The target is a phage tail assembly protein from Pseudomonadota: MAQAKENTTAHVSEPIELDTPIQRGDTTIEQITLRKPASGELRGVNLADVLQMQTDALIKLIPRLSNPSLTEHEVRQMDPADLVQCGGEIAGFLLTKRARGEAA

The starting design was a minibinder of 83 residues: SNELDKELKKLFKYLTKRDLYDILKKIDSPLAEFLRKIVEILMDTPGLDVALGKAIMRQFKKYNKKAYREYAKLVKETVKKKQ

Structure prediction before any mutation:
Amino acid sequence: MAQAKENTTAHVSEPIELDTPIQRGDTTIEQITLRKPASGELRGVNLADVLQMQTDALIKLIPRLSNPSLTEHEVRQMDPADLVQCGGEIAGFLLTKRARGEAA
Amino acid sequence: SNELDKELKKLFKYLTKRDLYDILKKIDSPLAEFLRKIVEILMDTPGLDVALGKAIMRQFKKYNKKAYREYAKLVKETVKKKQ
């Protein structure tokens, strides 16, 4: 009988295929994942700003959460469509299970 | 399924943010209500119609499979009415 780990799979997003791949020298980043922020990682970031898709909040958070890890400079240059995907994933992590309707 | 994701992604180019807002109003879910608010915040920002369609799809697929199926149904119906 396989043992399932509780709740750990909800802490990382599905891969986000970037509409505009990020160039890093000879390397091209075509997809990233984001993990759920720990409370300390929200320091200096207003939760309401994240939920309202404020660019300043996303530029601070995405480098902390992404795999591969992005720089703030790279996030500033990111396609707005890709920023919306990232912001949506982060907002989803910050909603409670009740607010998401998962208990239904 | 992944096939439904691929199908939906092709359809978002035919939808506006207004269409997405109206679709979300028809889904009885706290997550849909939250996502509708995000669309409303971004309504005055030019573009992002496809990006928002995809972001909504990903959230429903991850957190509410029932709402995911309803969203897919409503997206298909809305695109069909426009043709």

Let's begin with the site. The binder's third helix laid a mostly hydrophobic face against the target's Leu51, Gln52, Met53, Ala91 and Leu95. Its fourth helix and the loop before it ran along the target from Pro80 to Gly92, extending basic side chains toward a target loop that includes Val12, Glu14, Pro15 and Asp19.

The structures and binding effects you'll hear about are plausible, but they are predictions and none was measured. Each round altered the best design so far, which I'll call the incumbent, and was judged against it.

Round one tried L48F, in the loop before the fourth helix. The variant's engagement with the target likely faded. The binder's Leu48 had rested against the target's Pro80 and Val84, and with phenylalanine there was no reliable model of the complex. A large, rigid ring may fit that small hydrophobic patch poorly.

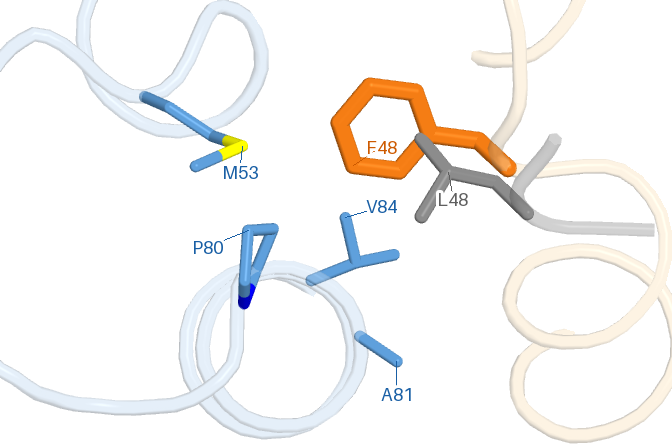
L48F, with the old side chain in gray, the new one in orange, and the target's Met53, Pro80, Ala81 and Val84 in blue. Here and below, any dashes link polar atoms that lie close in one sampled model; the text counts only contacts that most of the models share.

Round two brought A55E, on the fourth helix. Applied to this binder, it was predicted to be detrimental to binding. Ala55 had only grazed the target's Val84 and Gln85. The variant's placement was uncertain, but a carboxylate would plausibly be uncomfortable between the target's nonpolar Val84 and acidic Glu89.

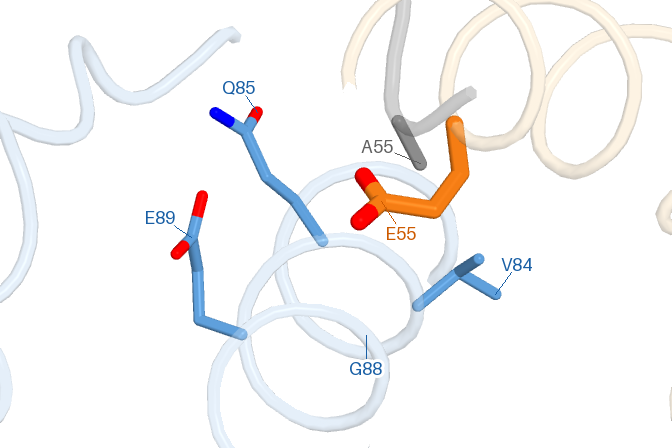
A55E beside the target's Val84, Gln85, Gly88 and Glu89.

Round three moved next door, to K54A. Basically, this pushed predicted binding downward. The binder's Lys54 had formed a salt bridge with the target's Asp19, which a methyl group cannot do. Losing that charge pair is the natural explanation, although no dependable structure emerged to confirm it.

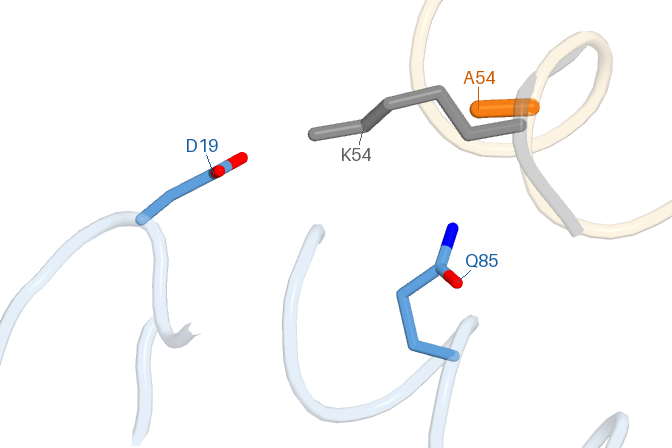
K54A with the target's Asp19 and Gln85.

Round four returned to the loop with L48V. In the model, this rendered the binder about as sticky toward the target as before. Valine touched the target's Pro80 and Val84 just as leucine had, suggesting that a smaller aliphatic group can cover the patch. The starting design remained the incumbent.

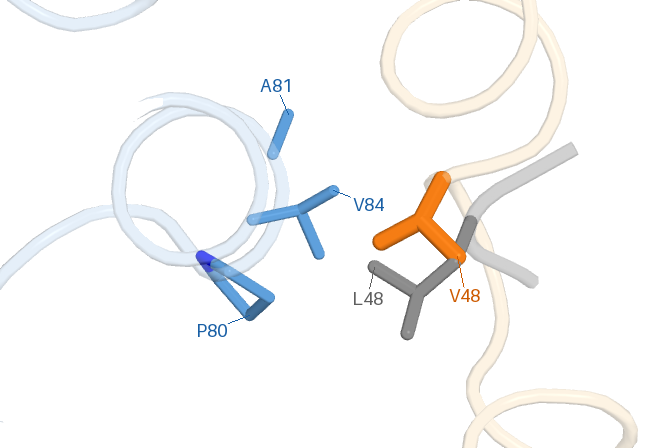
L48V near the target's Pro80, Ala81 and Val84.

Round five was K62R, late in the fourth helix. The computed verdict: it seemed to help binding. Lys62 had made a hydrogen bond to the backbone of the target's Val12. Arginine kept that, added bonds to the backbone of the target's Thr9 and Ala10, and leaned against Ala10. Its broad guanidinium group can serve neighboring carbonyls at once, which probably suits this loop. Although the binder's Gln59 lost its bond to the backbone of the target's Gly88, K62R was carried forward.

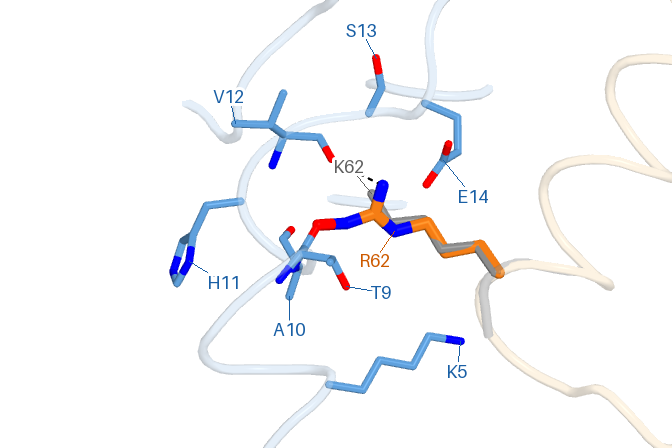
K62R alongside the target's Lys5 and the stretch from Thr9 to Glu14.

Round six paired L42M, on the third helix, with K61Q, on the fourth. This variant's modelled engagement with the target weakened. Leu42 had sat against the target's Met53, whereas methionine merely brushed the target's Val84. Binder position 61 had no lasting contact either way, and Gln59 traded a hydrogen bond with the target's Glu89 for its earlier one with Gly88. Poorer packing may have contributed, but we can't separate the two changes.

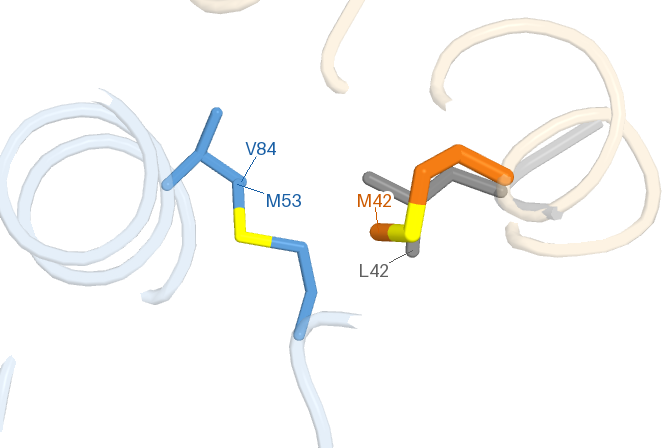
L42M with the target's Met53 and Val84.

Round seven applied R58A to the middle of the fourth helix, and it was predicted to be harmful to binding. The binder's Arg58 had linked two parts of the target, hydrogen bonding to the backbone of Glu14 and Pro15 while forming a salt bridge with Glu89. Alanine can do neither job, which may be why the variant could not be placed with confidence.

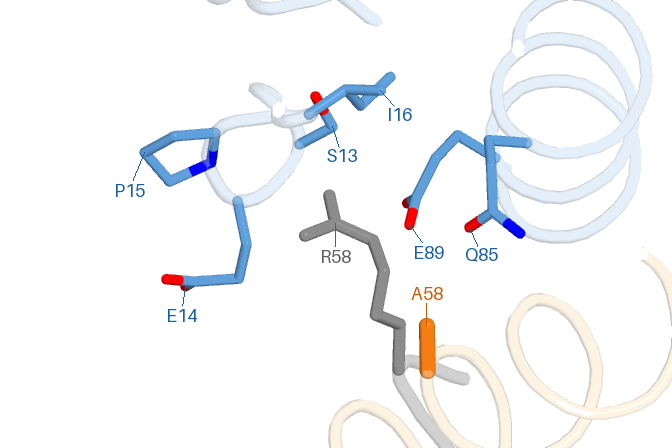
R58A among the target's Ser13, Glu14, Pro15, Ile16, Gln85 and Glu89.

Round eight tried Y63F, at the end of that helix. Put simply, it lowered computed binding. Tyr63 had lain against the target's Gly92, Arg100 and Glu102. Phenylalanine lacks only the hydroxyl, so that group may suit these polar surroundings. But no specific hydrogen bond was identified for it, and the variant's pose was doubtful, so the contacts don't settle the cause.

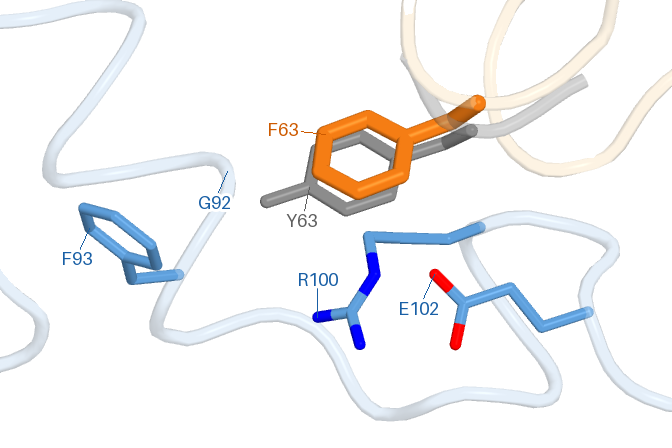
Y63F beside the target's Gly92, Phe93, Arg100 and Glu102.

Round nine introduced A51I, early in the fourth helix. In the prediction, it left the binder far less sticky toward the target. Ala51 had nestled against the target's Ala81 and Val84, its backbone hydrogen bonded to the target's Gln85. No trustworthy complex came back, and I'd infer that isoleucine is too bulky for so close an approach.

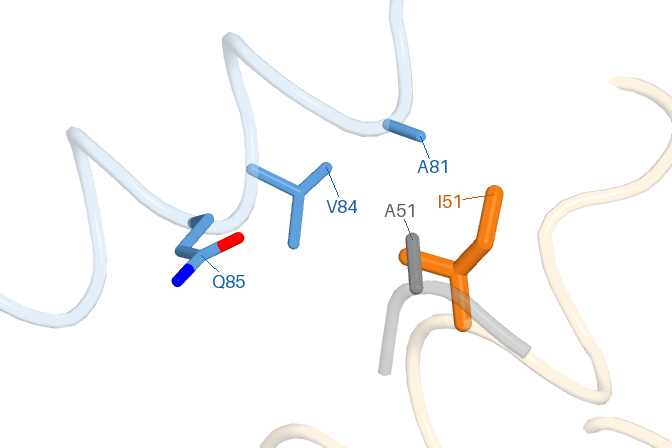
A51I with the target's Ala81, Val84 and Gln85.

Round ten was Y63I. The word from the calculation: it seemed to hurt binding badly. The tyrosine ring had offered a broad surface to the target's Gly92, Arg100 and Glu102. A short, branched side chain probably cannot replace it, which would fit the smaller penalty for phenylalanine, though here too the geometry was unresolved.

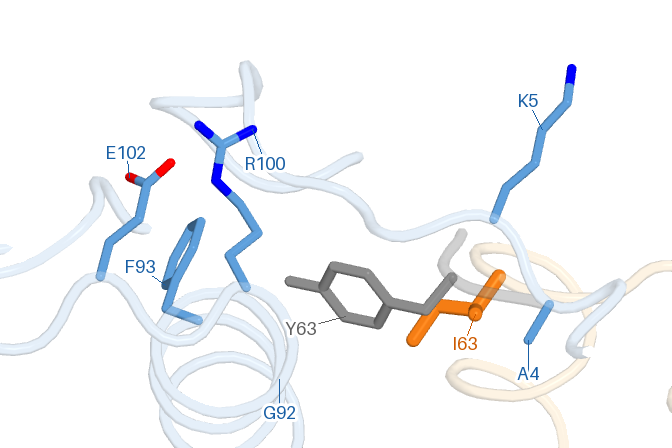
Y63I near target residues including Gly92, Phe93, Arg100 and Glu102.

Round eleven combined A51L and A55H, a helical turn apart. The variant's engagement with the target was expected to fall sharply. Both alanines had faced the target's helix around Val84 and Gln85, and enlarging them together gave no convincing pose. Crowding at binder position 51 would agree with round nine, but the histidine could share the blame.

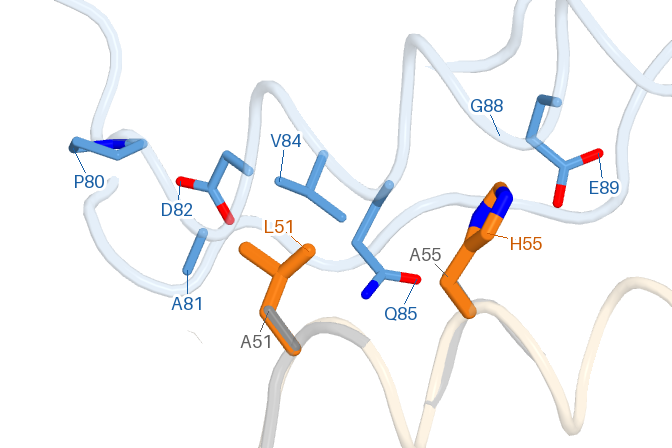
A51L and A55H laid onto the earlier design's pose, with target residues including Ala81, Val84, Gln85 and Gly88.

Round twelve put L48R into the loop. For this binder, the change was predicted to be severely detrimental to binding. It placed a long, charged side chain where leucine had covered the target's Pro80 and Val84. The resulting arrangement was unclear, but those nonpolar residues presumably offer little to repay stripping water from a charge.

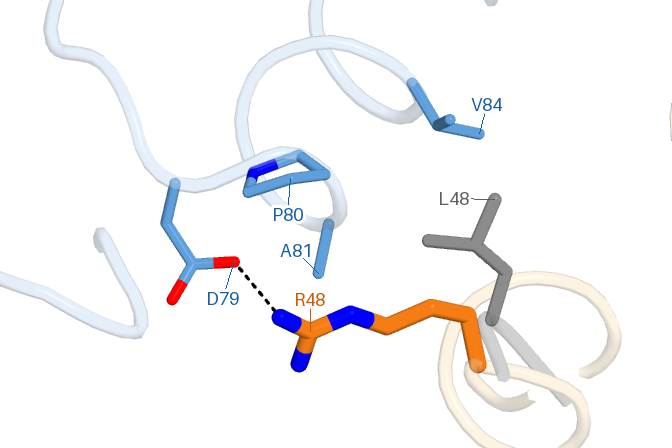
L48R beside the target's Asp79, Pro80, Ala81 and Val84.

Round thirteen tested Y63K. In short, it drove predicted binding steeply downward. Lysine has no flat face to set against the target's Gly92, and its charge may be repelled by the target's Arg100, both of which tyrosine had touched. Without a secure pose, that remains an inference.

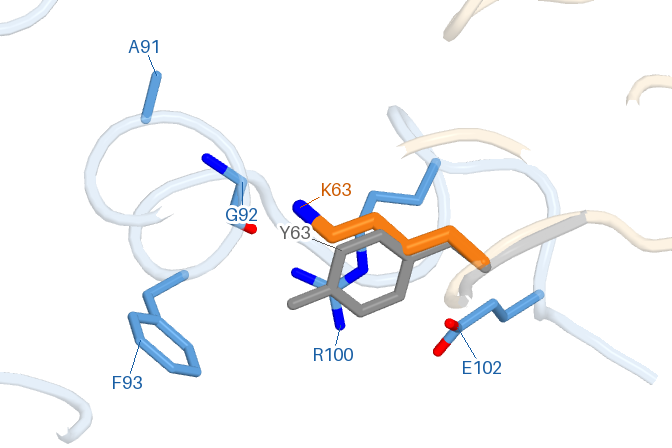
Y63K laid onto the earlier design's pose, with the target's Ala91, Gly92, Phe93, Arg100 and Glu102.

Round fourteen joined D49T, at the start of the fourth helix, with N64H, in the loop after it. As modelled, the pair rendered the binder stickier toward the target. Neither Asp49 nor Thr49 held a persistent contact. Asn64 had skimmed the target's Arg100, and histidine skimmed both that residue and Gly101, while the binder's Leu48 picked up the target's Ala81. These small shifts don't really explain the gain or tell us which change mattered. Both entered the incumbent alongside K62R.

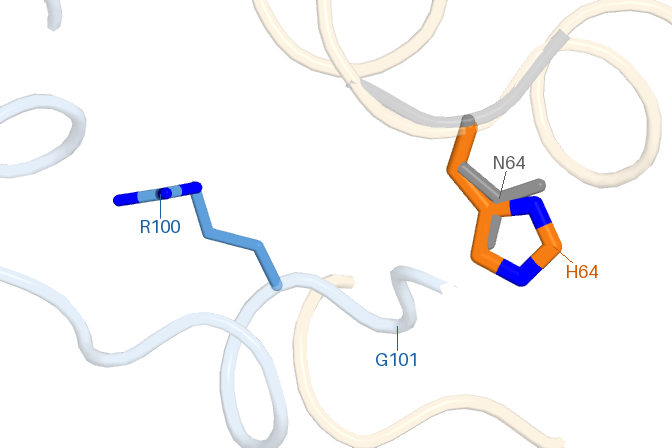
N64H with the target's Arg100 and Gly101.

Round fifteen was K17L, on the second helix. The computed assessment: it seemed to hurt binding. Neither side chain had a regular partner on the target. Elsewhere, the binder's Leu48 let go of the target's Pro80 and Ala81, while the binder's Leu42 and Lys54 gained contact with the target's Met53 and Gln85, respectively. The effect was presumably indirect, and its cause is unclear.

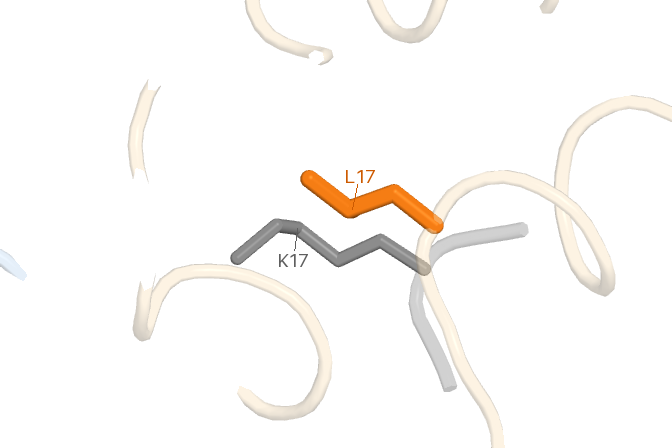
K17L, with no target residue close enough to be drawn.

Round sixteen tried A55V, on the fourth helix. The variant's predicted engagement with the target intensified greatly. Where alanine had hardly reached the target's Val84 and Gln85, valine settled against both and against Gly88. The binder's Leu42 and Lys54 also gained contact with the target's Val84 and Gln85, respectively, although the binder's Leu52 lost touch with Val84. A compact hydrophobic group apparently filled spare room without the charge that glutamate had brought. A55V joined the incumbent.

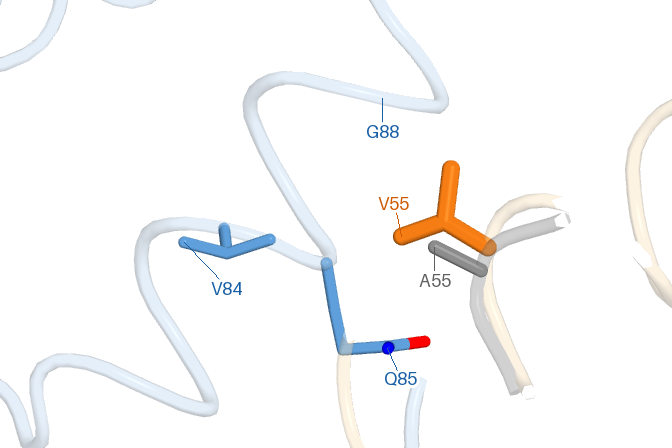
A55V beside the target's Val84, Gln85 and Gly88.

Round seventeen combined F34Q, on the third helix, with L48T, in the loop. Applied together, they were predicted to be highly damaging to binding. Phe34 had spanned the target's Leu51, Ala91 and Leu95, and glutamine retained only Leu95. Threonine kept the target's Val84 but lost Pro80. The binder's Gln59 also lost its bond to the target's Glu89, while Leu42 gained the target's Met53. Thinning two hydrophobic patches probably did the harm, in proportions we can't assign.

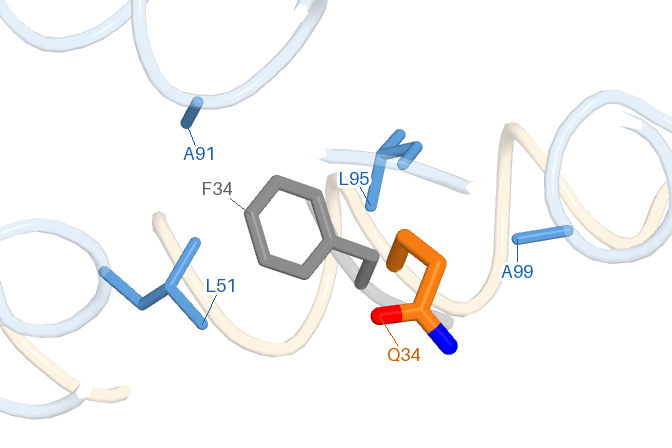
F34Q among the target's Leu51, Ala91, Leu95 and Ala99.

Round eighteen was I38M, on the third helix. Basically, it moved computed binding neither up nor down. Isoleucine and methionine both lay against the target's Met53, so either hydrophobic shape seemed adequate. The incumbent kept Ile38.

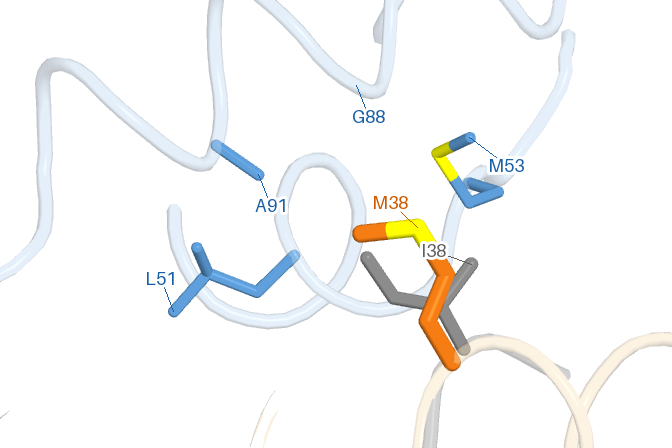
I38M with the target's Leu51, Met53, Gly88 and Ala91.

The best design overall came from round sixteen and carried D49T, A55V, K62R and N64H. It was predicted to bind far better than the start, with a confidently modelled interface.

Here is its sequence: SNELDKELKKLFKYLTKRDLYDILKKIDSPLAEFLRKIVEILMDTPGLTVALGKVIMRQFKRYHKKAYREYAKLVKETVKKKQ

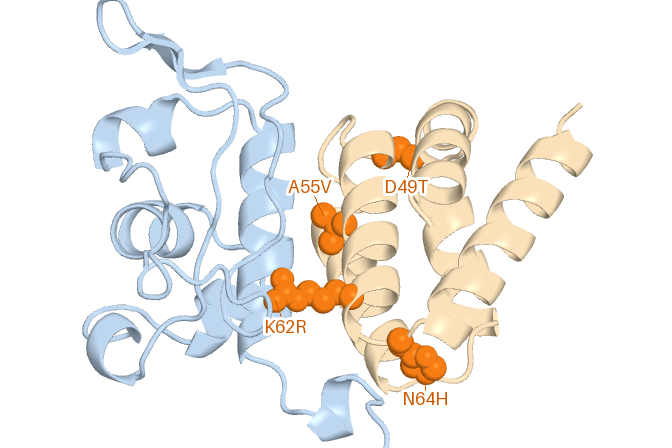
The whole final complex, with the target in pale blue, the binder in pale orange, and the side chains that differ from the start as orange spheres.

So what does this target want from a binder? Around the target's Val84, the predictions favored closely fitted nonpolar side chains on the binder: leucine or valine at 48, a small alanine at 51, and valine at 55. The binder's third helix supplied further hydrophobic cover through Phe34, Leu42, and isoleucine or methionine at 38. Toward the target's early loop, the predictions favored long, basic side chains, with the binder's Lys54 pairing with the target's Asp19, Arg58 linking the loop's backbone to the target's Glu89, and Arg62 bonding to the target's backbone at Thr9, Ala10 and Val12. Against the target's Gly92 and Arg100, the binder's Tyr63 outranked every replacement tried, even phenylalanine. The binder's Thr49 and His64 were supported only as a pair.

As for what to avoid on the binder, the predictions argued against bulk at 51, an aromatic ring or positive charge at 48, a negative charge at 55, trimming Lys54 or Arg58 to alanine, making 34 and 48 polar together, and giving up the ring at 63.